# Side-chain swaps in a minibinder for the ribonuclease P protein component

An arginine on a strand of the target sat where a strand, a loop and a helix of the starting binder converged. The target was the ribonuclease P protein component from Endozoicomonas sp. Mp262, and the binder was an 88-residue miniprotein. All structures here were predicted, and all outcomes were computed from them rather than measured.

Target sequence: MFDSLITTGAVNVDFVFSRKMRLCLASDFRQVFNQTEIKVSCKQLLILARRNNRQYPRLGLIVAKKHIHMATARNRTKRYIRETFRIHQDKLDSLDVVVLIRKGAKELSGTEMYQLLNCQWQRLNRYSQTAFRSDKG

Starting binder, the first baseline: SELDEGALEAEYIGPGLVVSMNLEPDPETGLATLTVEIREGDRVVTMTFRLLPREGMRIIMDALAFLFDSPSPVTLEEFAAFLRREAQ

Modelled complex:
Amino acid sequence: MFDSLITTGAVNVDFVFSRKMRLCLASDFRQVFNQTEIKVSCKQLLILARRNNRQYPRLGLIVAKKHIHMATARNRTKRYIRETFRIHQDKLDSLDVVVLIRKGAKELSGTEMYQLLNCQWQRLNRYSQTAFRSDKG
Amino acid sequence: SELDEGALEAEYIGPGLVVSMNLEPDPETGLATLTVEIREGDRVVTMTFRLLPREGMRIIMDALAFLFDSPSPVTLEEFAAFLRREAQ
């Protein structure tokens, strides 16, 4: 019994907001990061990063379903983000990173997305080296 | 903004904690279902919320901010408590 509860455990909490709430959407990313230090952008994705005071990177990812309609494609894209992040993590080891999938992504095959992600991680690393190499506080 | 128009998926990967969030509109009710899966080692907790789509997106963004801005690694219990406070 414990093993099945551990692997499939769920706490279901149903909430209905009874009051109108206003969403403050001044920037999609301000709620996640107060100070973004590095931005890597192309038609297909956006990567935002900032230094952390840790010895490891952290990853957030965001995929709007309107940008990638098929669930299998979204799952594959998320897997590629996670896999390529792990491959490059030695070079990212002091960064908090968010990846946002943009509307251009719908035109890429899975292989093209994987290759694009690798390129953007390399760009992020180059920008990080440039931004922080001369930062002698 | 690119994130204010409905269904989306988000994920956080940190030390010891993985959080997956899915926002799915329900056209029959005008509400959305926010499903949050929290993985900490072998433990998995799933929380489900019924709310307006824009509120679901706000909670996702606030959740990511909470996870990234916490001064120490966030535990499963801490994150679940955060979500309960955000929803009520």
């Amino acid at each position: 019994m414990f093993d099945s509860l551990i692997t499939t455990g769920a706490v279901n909490v149903d909430f209905v907001f009874s009051r109108k709430m206003r969403l403050c959407l001044a920037s999609d990313f301000r709620q996640v990061f107060n100070q973004t230090e590095i931005k890597v952008s192309c038609k297909q994705l956006l990567i935002l990063a900032r230094r952390n005071n840790r010895q490891y990177p952290r990853l957030g990812l965001i995929v709007a379903k309107k940008h990638i309609h098929m669930a299998t494609a979204r799952n594959r894209t998320k897997r590629y983000i996670r896999e390529t992040f792990r491959i490059h993590q030695d070079k990212l080891d002091s960064l908090d990173v968010v990846v946002l999938i943009r509307k251009g992504a719908k035109e890429l095959s899975g292989t093209e997305m994987y290759q694009l992600l690798n390129c953007q991680w390399q760009r992020l690393n180059r920008y990080s080296q440039t931004a922080f190499r001369s930062d002698k506080g | 903004s690119e994130l204010d128009e409905g269904a989306l998926e988000a994920e956080y990967i940190g030390p010891g904690l993985v959080v997956s969030m899915n926002l799915e509109p329900d056209p029959e009710t005008g509400l959305a279902t926010l499903t949050v899966e929290i993985r900490e080692g072998d433990r998995v907790v799933t929380m489900t919320f019924r709310l307006l789509p824009r509120e679901g997106m706000r909670i996702i963004m606030d959740a990511l901010a909470f996870l990234f801005d916490s001064p120490s690694p966030v535990t499963l219990e801490e994150f679940a408590a955060f979500l309960r406070r955000e929803a009520q």

Mutant 1. The swaps A7R and I13M flanked the binder's first strand, which paired with a target strand through backbone hydrogen bonds. Ala7 had bonded to and rested against target Lys65, while Ile13 had bonded to Leu59 and nestled against Leu59 and Arg82. The mutant underperformed badly in silico. It had no reliable pose, and the effects of the two larger side chains could not be separated.

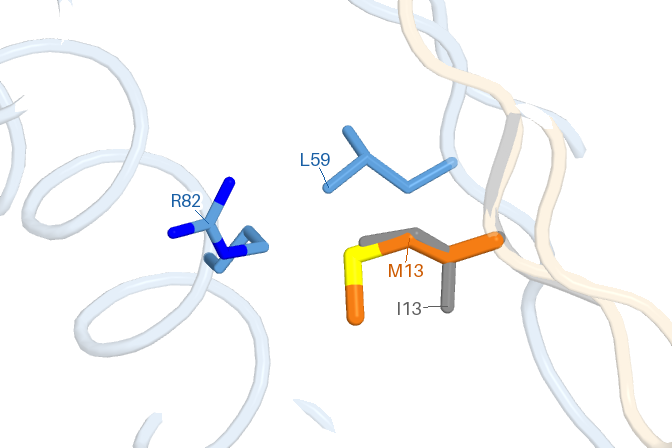
I13M near target Leu59 and Arg82, with the old side chain gray, the new one orange and target residues blue. Only one of the repeated predictions is pictured each time, with dashes for its possible hydrogen bonds; the text counts only contacts that most of the models share.

Mutant 2. E9D shortened binder Glu9, which had paired with the backbone of target Val63, touched Lys65 and formed salt bridges with Arg74 and Lys78. In silico, it underperformed the baseline by a wide margin. No convincing complex emerged. Since the charge was unchanged, reach or aspartate's lower preference for strands may have mattered in this sequence.

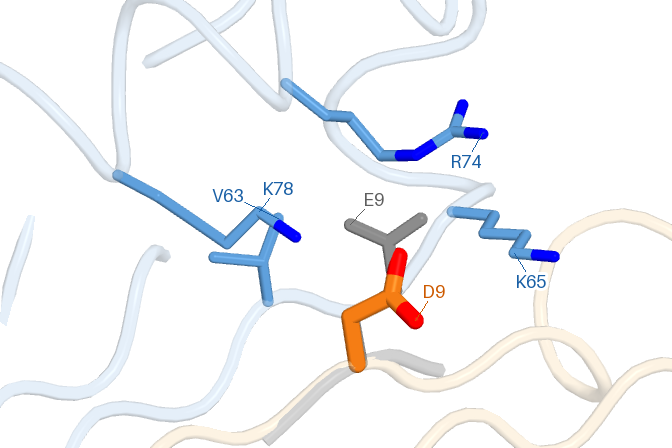
E9D with target Val63, Lys65, Arg74 and Lys78.

Mutant 3. D69N replaced an acid with an amide in the binder's first helix, where Asp69 had made a salt bridge with target Arg50. This mutant outperformed the starting design in silico and became the baseline. Asn69 hydrogen-bonded to Arg50 and to the backbone of target Val32 and Asn34. The pose shifted, bringing binder Ala65 against Val32 and giving up contacts with target Phe15, Phe17 and Arg102. An amide can donate hydrogen bonds as well as accept them, which probably suited this exposed backbone.

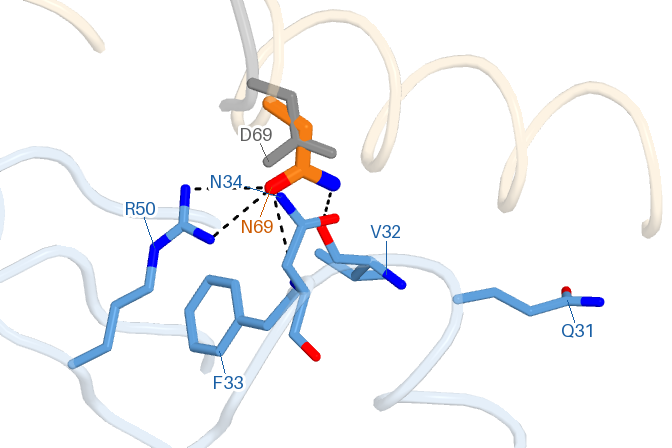
D69N beside target Val32, Phe33, Asn34 and Arg50.

Mutant 4. A65W and L67D changed the same helix, where Ala65 had touched target Val32 and Leu67 had made a backbone hydrogen bond to Arg58, the arginine at the junction. The pair heavily underperformed in silico, leaving no dependable pose. Tryptophan may have crowded the interface, or aspartate may have unsettled the helix.

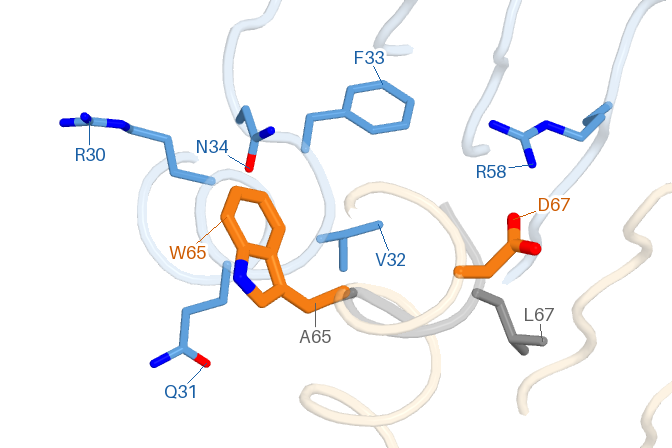
A65W and L67D with target Arg30 through Asn34 and Arg58.

Mutant 5. L8F put an aromatic ring on the binder's first strand, where Leu8 had lain against target Ile62 and Ala64. The result was severe underperformance in silico. The binder's placement was uncertain, perhaps because the rigid ring did not fit the space leucine had filled.

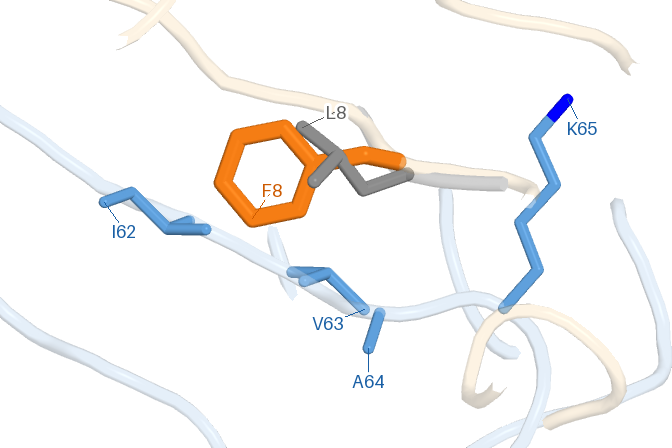
L8F alongside target Ile62, Val63, Ala64 and Lys65.

Mutant 6. L23G removed a side chain from the binder's second strand that had made no consistent target contact. The mutant greatly underperformed in silico and found no clear pose. Interface contacts did not explain this, though a flexible glycine could have weakened the binder's own fold.

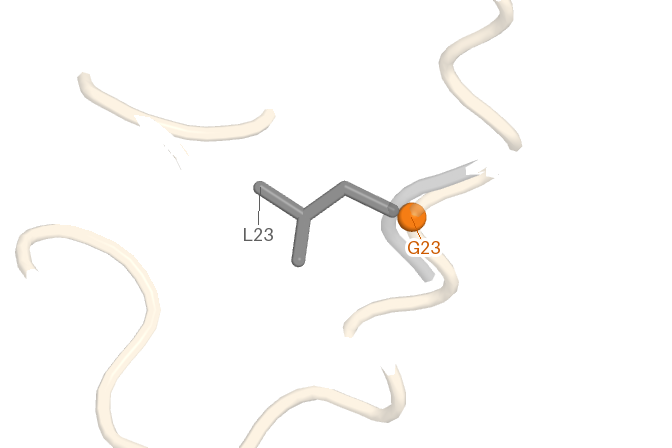
L23G, with no target residue near enough to be drawn.

Mutant 7. E9K reversed the charge of binder Glu9, still the salt-bridge partner of target Arg74 and Lys78. The baseline far outperformed this mutant in silico. No trustworthy complex was predicted, plausibly because lysine was repelled by those positive residues.

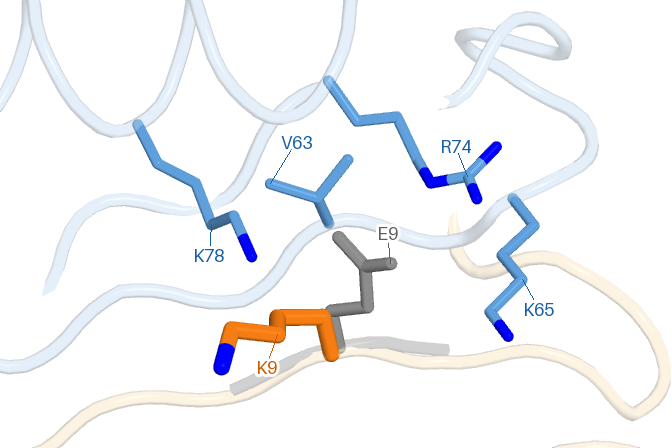
E9K near target Val63, Lys65, Arg74 and Lys78.

Mutant 8. E9M offered target Arg74 and Lys78 a long, uncharged side chain in place of the same glutamate. It underperformed in silico. In a shifted pose, Met9 kept the backbone bond to Val63 and lay against Val63, Arg74 and Lys78. Nonpolar packing apparently made up only in part for the missing salt bridges.

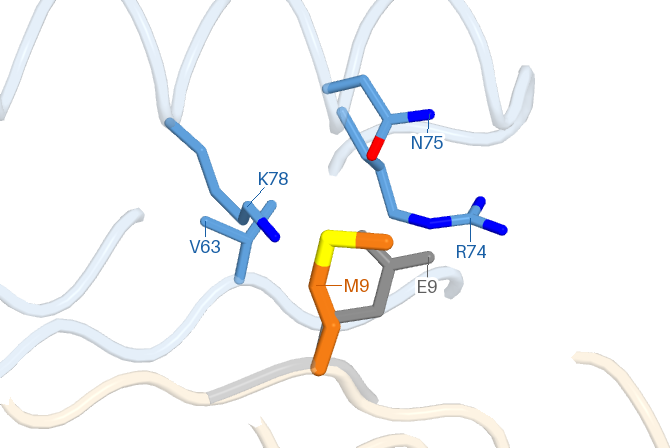
E9M among target Val63, Arg74, Asn75 and Lys78.

Mutant 9. E9Y and A10F placed neighboring rings on the binder's first strand. Glu9 had held its salt bridges, while Ala10 had only grazed target Leu61 and Ile62. Together the swaps underperformed sharply in silico, with no credible pose. Lost charge, added bulk or both could have been responsible.

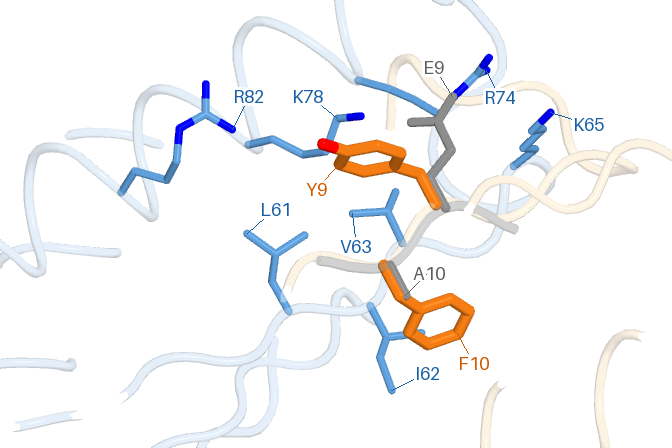
E9Y and A10F with target Leu61, Ile62, Val63, Arg74 and Lys78.

Mutant 10. E9D returned, accompanied by L52R. Binder Glu9 had engaged target Val63, Arg74 and Lys78, whereas Leu52, in a loop, had no regular partner on the target. The combination outperformed the baseline in silico, and both swaps were carried forward with D69N. Asp9 kept the backbone bond and salt bridges, and a shift in pose brought binder Glu11 against Lys78 and binder Met61 against Leu25. Arg52 made no lasting target contact. The contrast with mutant 2 suggested that aspartate's effect depended on L52R, D69N or both, but the contacts did not reveal how.

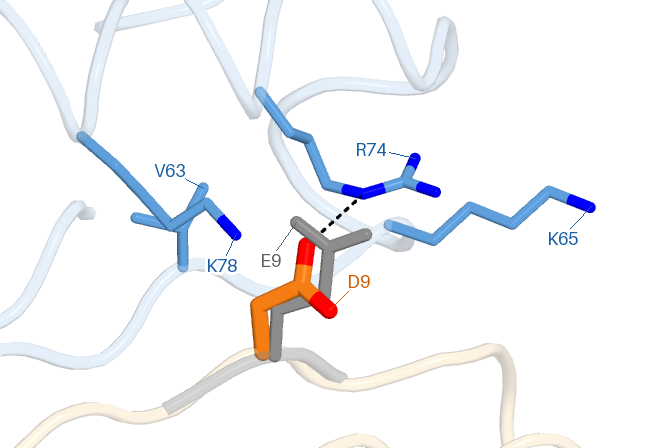
E9D facing target Val63, Lys65, Arg74 and Lys78.

Mutant 11. N22D added a negative charge to the binder's second strand, where the baseline's Asn22 had no persistent target contact. In silico, the two designs performed about equally. Asp22 and binder Glu24 gained salt bridges with target Lys65, but the pose moved, parting binder Leu8 from Ala64 and binder Met61 from Leu25 and Asp28. Gains and losses may have canceled, and the swap was not kept.

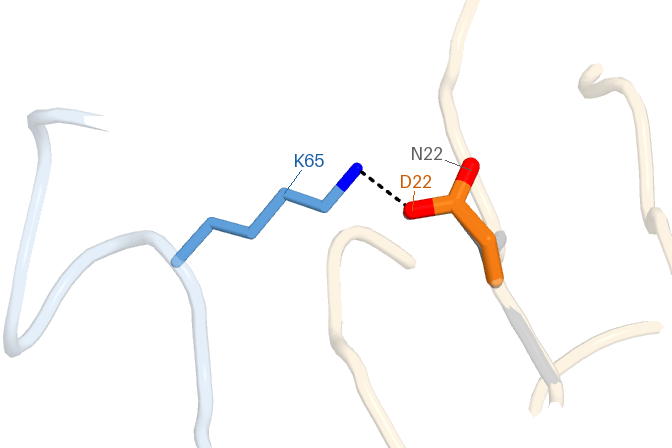
N22D next to target Lys65.

Mutant 12. D62N and A81E altered the binder's first and second helices, at positions that had not steadily touched the target. The mutant roughly matched the baseline in silico and was set aside. Although the pose shifted, neither new residue engaged the target, which likely explained the tie.

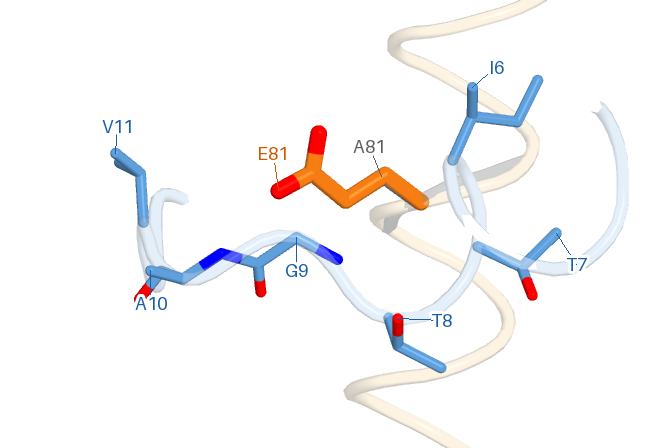
A81E with target Ile6 through Val11.

Mutant 13. M57R was combined with D62N in the binder's first helix. Met57 had leaned on target Leu25, while Asp62 had no stable partner. Performance in silico was essentially unchanged, so the baseline stayed. Neither replacement held a target contact, suggesting that the Met57 packing was dispensable here.

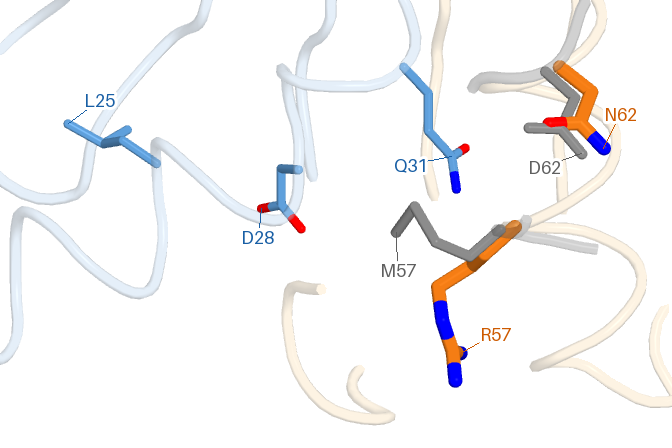
M57R and D62N near target Leu25, Asp28 and Gln31.

Mutant 14. D62N alone neutralized that same unengaged binder aspartate. It came out about level with the baseline in silico and was not retained. Asn62 just brushed target Gln31, while binder Ala65 lost touch with Val32 and binder Asn69 lost a hydrogen bond to Asn34. As in the previous two mutants, the charge at this position seemed to matter little.

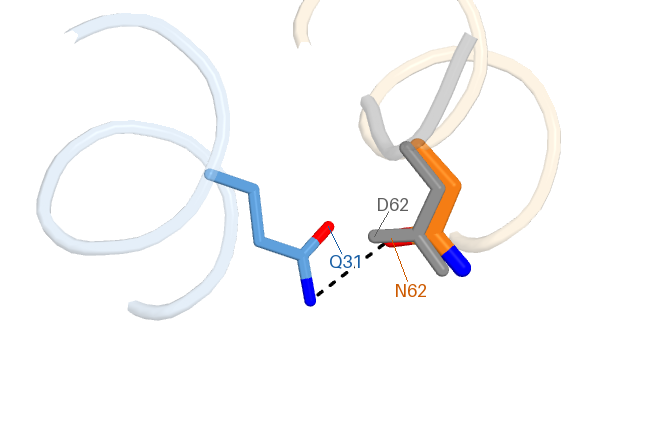
D62N beside target Gln31.

Mutant 15. I13A trimmed binder Ile13, which had paired with the backbone of target Leu59 and fitted against Leu59 and Arg82. The swap underperformed drastically in silico. Ala13 kept the backbone bond but lost the packing, and as the pose shifted, binder Met61 traded target Leu25 for Phe29. Strand pairing apparently needed the support of a substantial nonpolar side chain.

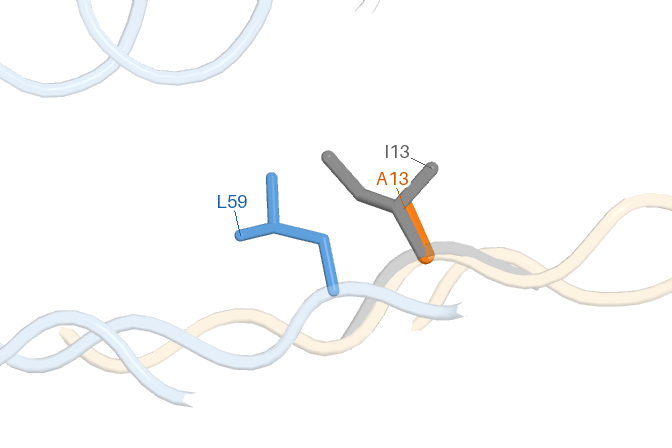
I13A with target Leu59.

Mutant 16. F68P replaced a ring in the binder's first helix that had sat among target Val32, Phe33, Arg58, Leu59, Gly60, Asp96 and Val98. Phe68 had also made backbone hydrogen bonds to Arg50 and Arg58. This mutant underperformed steeply in silico and could not be placed with confidence. Proline probably both emptied the pocket and distorted the helix.

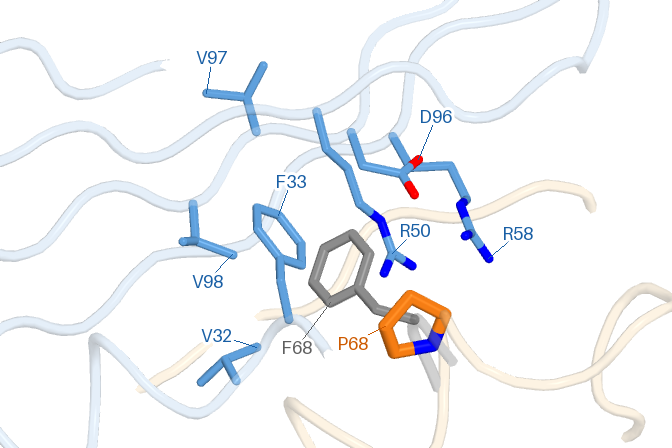
F68P among target Val32, Phe33, Arg50, Arg58, Asp96 and Val98.

The best design overall was mutant 10, carrying E9D, L52R and D69N. It far outperformed the starting binder in silico, and its interface was predicted with confidence.

Final binder: SELDEGALDAEYIGPGLVVSMNLEPDPETGLATLTVEIREGDRVVTMTFRLRPREGMRIIMDALAFLFNSPSPVTLEEFAAFLRREAQ

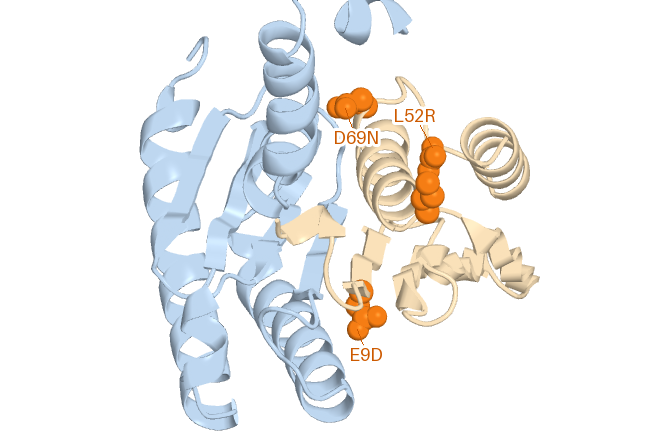
The whole final complex, with the target pale blue, the binder pale orange and side chains that differ from the start as orange spheres.

For this target, the predictions favored a binder strand whose positions 7, 9, 11 and 13 paired with the backbone of target Lys65, Val63, Leu61 and Leu59. Acids at binder positions 9 and 11 met the positive patch of Arg74, Lys78 and Arg82, although the choice of glutamate or aspartate at 9 depended on the rest of the sequence. The binder's branched, nonpolar Leu8 and Ile13 supplied packing, and its Tyr12 lay against target Arg58.

They also favored a helix that set nonpolar Met61, Leu64 and Ala65 against the target's Leu25, Val32 and Ile62 surface, tucked Phe68 into the pocket beside Arg58, and offered an amide at 69 to the backbone around Asn34. Charge changes at binder positions 22, 57, 62 and 81 made little predicted difference. The predictions argued against a positive or neutral residue at 9, a ring at 8, alanine at 13, proline at 68, and glycine at 23, even though that last position lay outside the interface.